# Fitting a nanobody to an acidic helix: a DUF6894 family protein

## The starting complex

The target is a DUF6894 family protein from Phyllobacteriaceae, and the chain used here may be only one domain of it.

Target sequence: MPRYFFHVAGECARTAANSDIELPDPNAAWSEAITTCGEMIKDLDGTLPIGTDWKMEVADDDGPIFVISVRSARLR

The binder is a nanobody, a single antibody domain that meets its target mainly through three loops, CDR1, CDR2 and CDR3.

Starting nanobody sequence: QVQLVESGGGLVQAGGSLRLSCAASGSTSGIKIMGWYRQAPGKQRELVAAIYSPGIIRYADSVKGRFTLSRDNAKNTVYLQMNSLKPEDTAVYYCNVRNDGEYWGQGTQVTVSS

Residues in both chains are numbered sequentially along the sequence shown, not by an antibody numbering scheme. All the structures and binding outcomes below were predicted in silico, none was measured, and whether any of these designs really binds is unknown.

In the starting model, the nanobody sat against target helix residues that include the acidic E32, E39 and D43, the basic K42, and the hydrophobic M40 and L44. Beside them lay strand residues F6 and V8 and a loop running from R14 to N18.

CDR2 covered most of this ground. Y52 lay against T36, E39, M40 and D43 and hydrogen-bonded to D43. S53 hydrogen-bonded to E32, P54 touched F6 and T36, and I56 sat among V8, M40 and M56. I57 rested on A16, and R58 on L44. From CDR1, K32 touched T35 and I33 touched E39. From CDR3, R98 formed salt bridges with E39 and D43, although it also lay near the like-charged K42. In the framework, D61 paired with R14.

Each round below tested one substitution on the best design so far, called the template.

## The far half of CDR2: positions 56 and 58

The first round made the substitution I56→R in CDR2. The result is expected to be a much weaker binder, so the starting design remained the template. I56 had been in contact with V8, M40 and M56, all hydrophobic residues of the target. With arginine there, the model gave no placement of the nanobody that could be trusted, so there are no new contacts to read. A likely reason is that a long, charged side chain is poorly suited to hydrophobic surroundings.

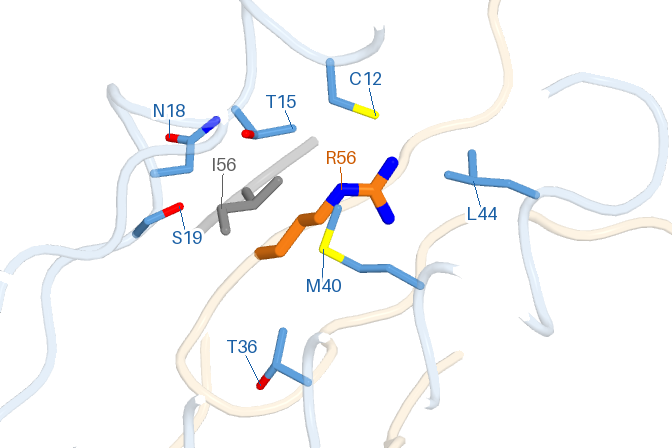
Close-up of I56→R, with the old side chain in gray, the new one in orange and target residues, including N18, T36, M40 and L44, in blue. In every panel, a dashed line is a polar contact in that particular model; the discussion ignores those that don't recur across predictions.

The second round tested R58→M, two positions further along CDR2. This version is expected to be a stronger binder, and it became the template. R58 had touched only L44, whereas M58 lay against both M40 and L44. An uncharged, hydrophobic side chain probably suits these two hydrophobic residues better than arginine does. Two contacts also appeared elsewhere: K32 formed a salt bridge with the target's E32, and Y37 hydrogen-bonded to D43.

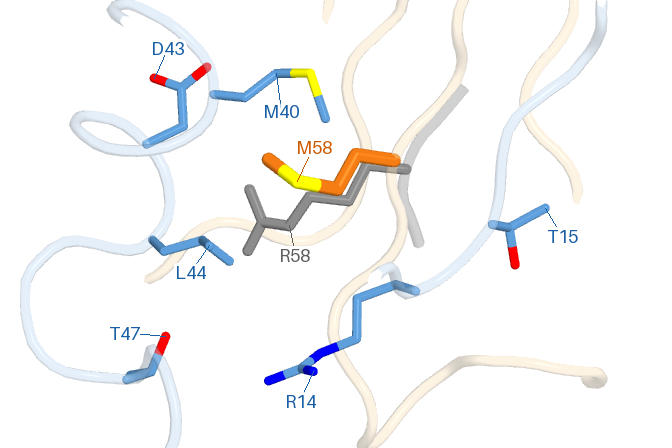
Close-up of R58→M, with target residues M40, D43 and L44 among those drawn.

## CDR3 at position 98

Next came R98→Y in CDR3. The change is expected to give a weaker binder, and the template stayed as it was. R98 had made salt bridges with E39 and D43, but Y98 held no steady contact with the target, and the salt bridge between K32 and E32 was lost as well. Tyrosine carries no positive charge to pair with the two acids, which may account for the drop.

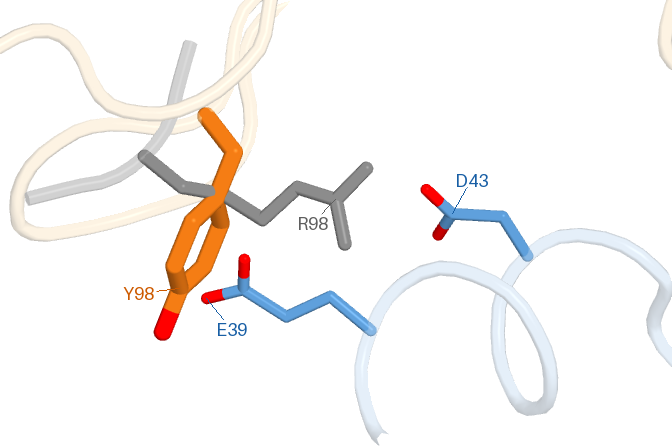
Close-up of R98→Y, with target residues E39 and D43.

## The near half of CDR2: positions 54 and 52

The following round returned to CDR2 with P54→S. The serine version is expected to be a stronger binder, and it replaced the template. Both residues touched F6 and T36. S54 added hydrogen bonds from its backbone to S19 and T36, and another from its side chain to T36. The gain plausibly comes from this added polar bonding, since serine has a hydroxyl group that proline lacks.

The surroundings shifted too. K32 gave up its salt bridge with E32 and lay against T35 and E39 instead, and I56 gained a contact with N18. I33 lost its contact with E39, as did L47 with D43.

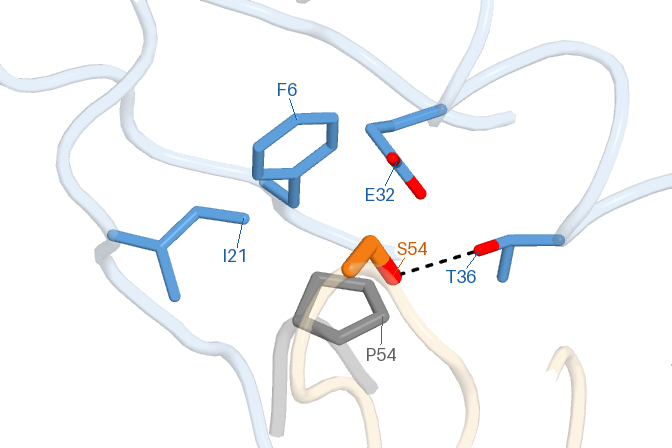
Close-up of P54→S, with target residues F6, I21, E32 and T36.

Y52→D was then tried, also in CDR2. It is expected to be a much weaker binder, so the serine-54 design was kept. Y52 had lain across T36, E39, M40 and D43 and hydrogen-bonded to D43. With aspartate in its place, the model again found no dependable pose. One probable cause is charge: aspartate puts a negative group where the target already presents E39 and D43.

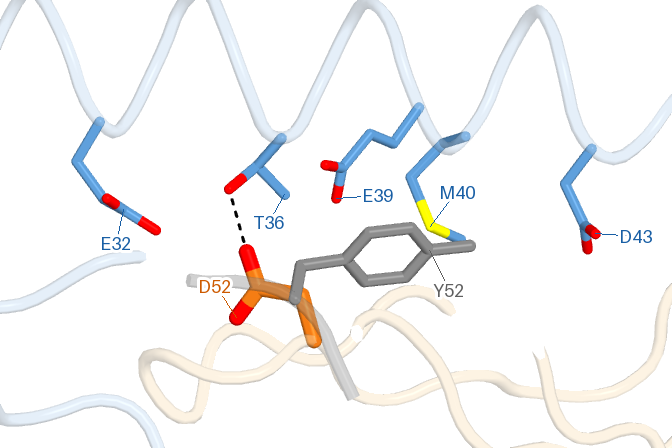
Close-up of Y52→D, with target residues E32, T36, E39, M40 and D43.

## CDR1 at position 33, and position 54 again

In CDR1, the next substitution was I33→M. The product is expected to be a much stronger binder, and it became the new template. Its own contacts do not explain why, because isoleucine and methionine alike made only marginal contact with E39 and D43.

The differences appeared elsewhere. L47 regained its contact with D43, the side chain of R98 hydrogen-bonded to the backbone of E39, and E102 formed a salt bridge with K42. S54 lost its backbone hydrogen bond to T36. How a change at position 33 would bring these about is not clear from the model.

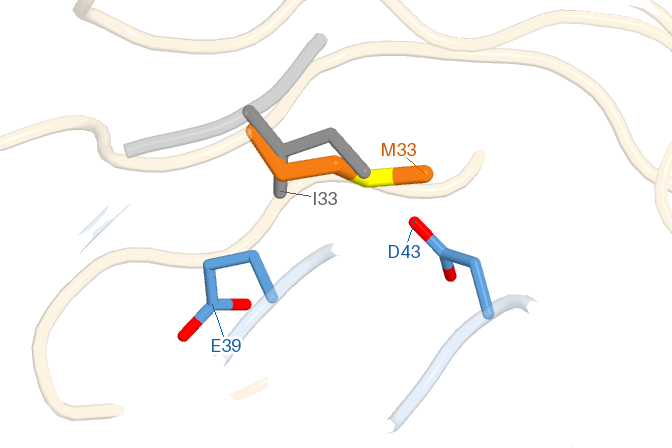
Close-up of I33→M, with target residues E39 and D43.

S54→Q came next. It is expected to be a much weaker binder, and serine stayed in the template. S54 had touched F6 and T36, with backbone hydrogen bonds to S19 and E32 and a side-chain hydrogen bond to T36. Q54 kept most of this and even reached I21, but the backbone bond to E32 was gone. Nearby, I56 lost its contacts with V8 and N18, while R98 no longer lay close to K42. Glutamine is polar like serine but considerably larger, so its size may be what disturbed this part of the loop.

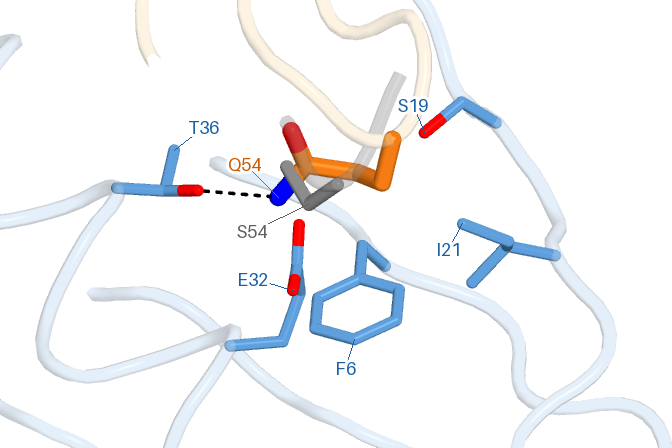
Close-up of S54→Q, with target residues F6, S19, I21, E32 and T36.

## The outer edge: positions 59, 57 and 29

At the end of CDR2, Y59→N was tested. The two versions are expected to bind about equally well, and the template did not change. Residue 59 met the target through a hydrogen bond between its backbone and that of T15, and this bond survived. M58 gained a contact with T15 while K64 lost one. Since the recorded contact is made by the backbone, the side chain probably matters little here.

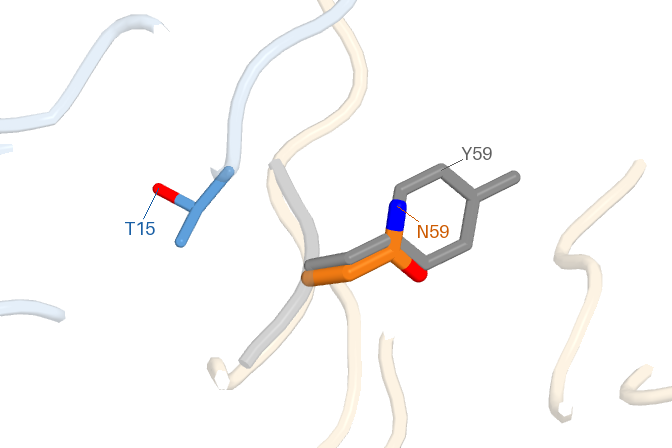
Close-up of Y59→N, with target residue T15.

The round after that made I57→G. No real difference in binding is expected, and isoleucine was retained. In this template, I57 was linked to A17 by a backbone-to-backbone hydrogen bond, and G57 made the same one. Even removing the whole side chain left the predicted outcome unchanged, which suggests that it adds little.

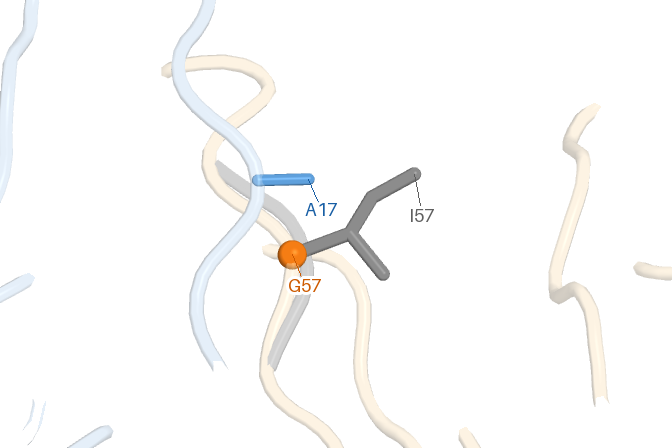
Close-up of I57→G, with target residue A17.

S29→F followed, in CDR1. It is expected to be neither a stronger nor a weaker binder, and the template carried on unchanged. Neither residue had a steady contact with the target. An aromatic ring offers little advantage where it has nothing to rest against.

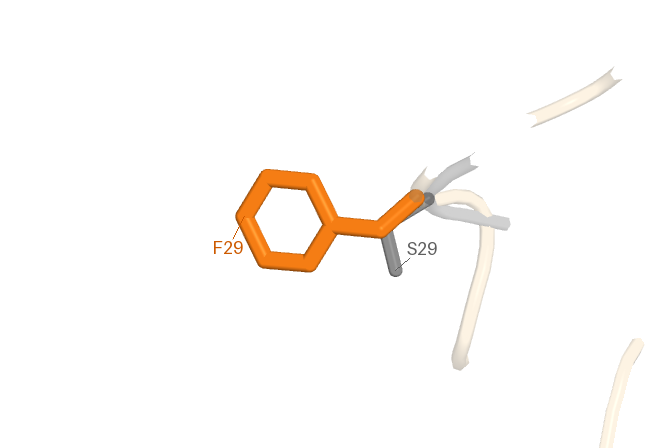
Close-up of S29→F, with no target residue near enough to be drawn.

## Positions 98 and 54 in the newer template

R98→Y was now repeated in the current template, which differed from the earlier one at positions 33 and 54. It is expected to be a much weaker binder, so R98 stayed. By this stage R98 had salt bridges with E39 and D43, a side-chain hydrogen bond to the backbone of E39, and contact with K42 despite the like charge. Y98 kept only a contact with E39. As before, the missing positive charge is the likeliest explanation, and the predicted loss was larger in this template, where arginine had more contacts to lose.

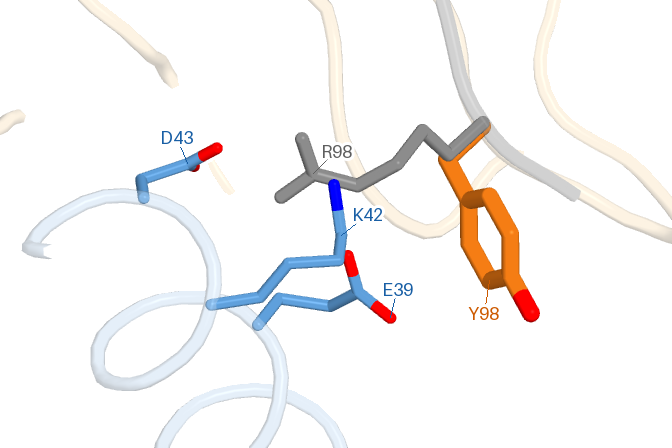
Close-up of R98→Y in the newer template, with target residues E39, K42 and D43.

S54→L brought a hydrophobic side chain to position 54. It is expected to be a weaker binder, and serine was kept once more. L54 touched F6, I21, E32, T36 and M56, more residues than S54 had, but every hydrogen bond made by S54 disappeared. I56 also lost its contacts with F6, N18 and T36. Like glutamine, leucine is much larger than serine, so bulk may again be the problem.

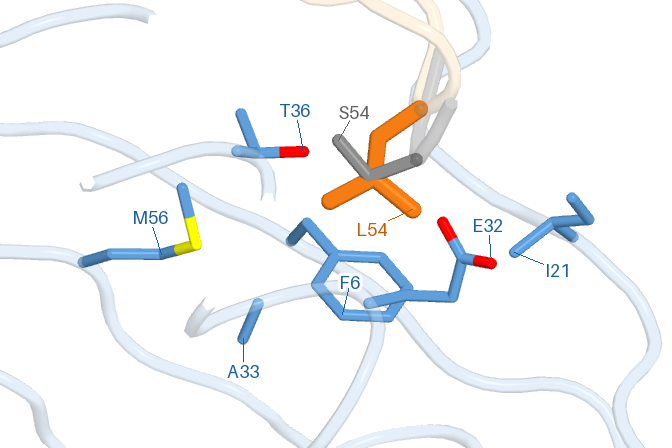
Close-up of S54→L, with target residues F6, I21, E32, A33, T36 and M56.

## Along CDR2 once more: positions 57, 53 and 56

The next substitution was I57→S. Binding is expected to be about the same, and the template stood. S57 preserved the backbone-to-backbone hydrogen bond with A17, just as glycine had. I56 gained a backbone hydrogen bond to S19, and R98 moved out of the neighborhood of K42. Hydrophobic, absent or polar, the side chain at 57 seems to make little difference.

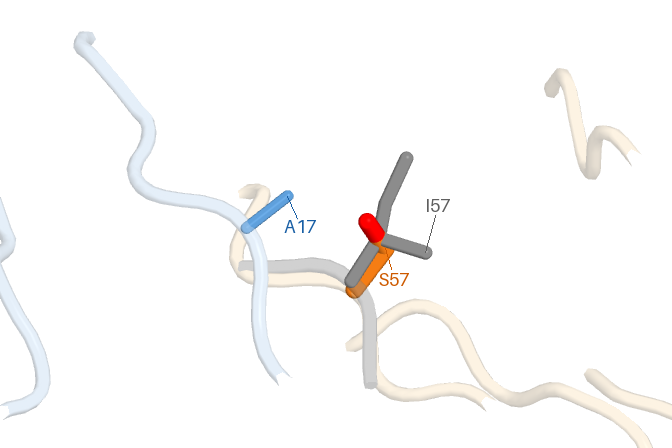
Close-up of I57→S, with target residue A17.

S53→T was tried at the neighboring stretch of CDR2. It is expected to match the template, which was left as it was. Both residues hydrogen-bonded to E32, in keeping with the hydroxyl group they share. Backbone hydrogen bonds also appeared from S54 to T36 and from I56 to S19, without any predicted benefit.

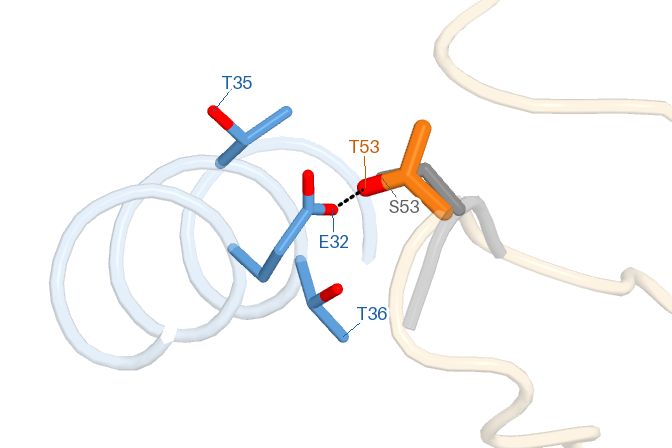
Close-up of S53→T, with target residues E32, T35 and T36.

Position 56 was then revisited with I56→N. This too is expected to bind about as well as the template, and isoleucine remained. I56 had touched F6, V8, N18 and T36. N56 replaced those contacts with a side-chain hydrogen bond to the backbone of F6, while S54 gained contact with E32 and M58 with D43. Asparagine is polar but uncharged and far shorter than arginine, which may be why it was tolerated.

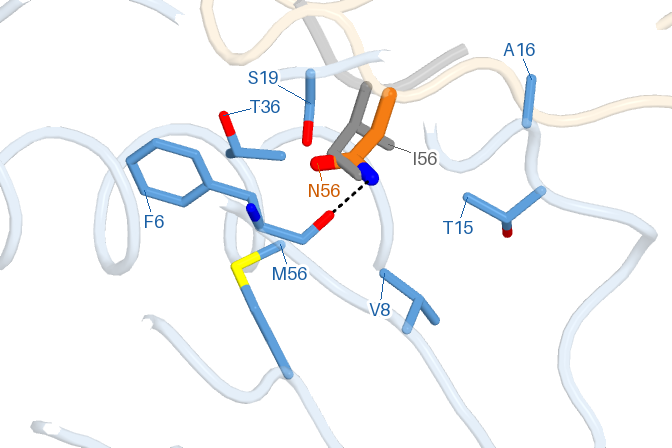
Close-up of I56→N, with target residues F6, V8, T15, A16, S19, T36 and M56.

## The end of CDR3: position 102

E102→D shortened an acidic side chain in CDR3. It is expected to be an equally good binder, and the template was not replaced. E102 had formed a salt bridge with K42, whereas D102 made no steady contact. Aspartate keeps the charge but is shorter, which probably left it out of reach. The unchanged outcome suggests that this salt bridge contributes little.

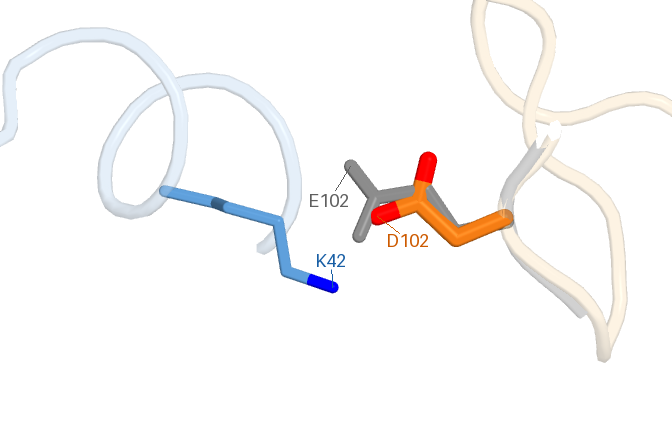
Close-up of E102→D, with target residue K42.

## The final complex

The best design overall was the one that arose from I33→M. It carries R58→M/P54→S/I33→M relative to the start, and is expected to be a much stronger binder than the starting design.

Final nanobody sequence: QVQLVESGGGLVQAGGSLRLSCAASGSTSGIKMMGWYRQAPGKQRELVAAIYSSGIIMYADSVKGRFTLSRDNAKNTVYLQMNSLKPEDTAVYYCNVRNDGEYWGQGTQVTVSS

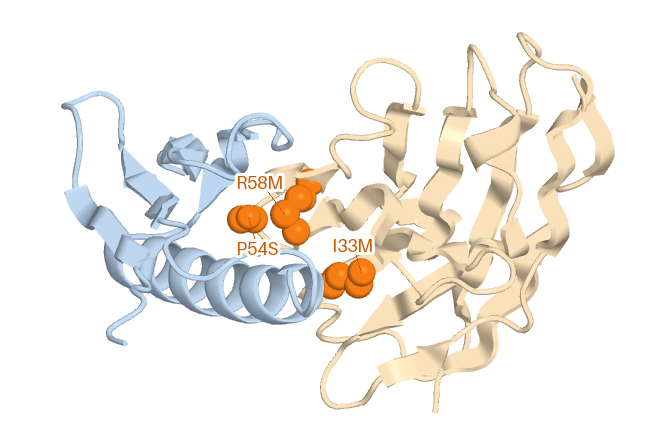
The whole final complex, with the target in pale blue, the binder in pale orange and the side chains that differ from the start as orange spheres.

## What this target wants from a binder

The predictions favor a nanobody whose CDR2 lies along the target's helix and whose CDR3 supplies a positive charge. Position 98 should keep its arginine, facing E39 and D43: tyrosine was predicted to be worse in both templates. Position 52 is best left as tyrosine, which touches the helix and hydrogen-bonds to D43. Only aspartate was tried there, so other aromatic residues remain an open question.

Position 54 calls for a small, polar side chain. Serine was favored over proline, glutamine and leucine, and the larger two failed even though they touched additional target residues. Position 58 favors methionine over arginine, beside M40 and L44. Position 56 accepts isoleucine or asparagine, but arginine was predicted to be very harmful when tried in the starting design. Methionine at 33 gave a large predicted gain that its own contacts do not explain, so it is a result to keep rather than a rule to generalize.

Positions 29, 53, 57, 59 and 102 tolerated the changes tried, which makes them reasonable places to alter the nanobody for other purposes. The things to avoid are negative charge at position 52, a long charged side chain at 56, bulk at 54, and the loss of positive charge at 98. A longer list of contacts is not by itself a sign of a better binder.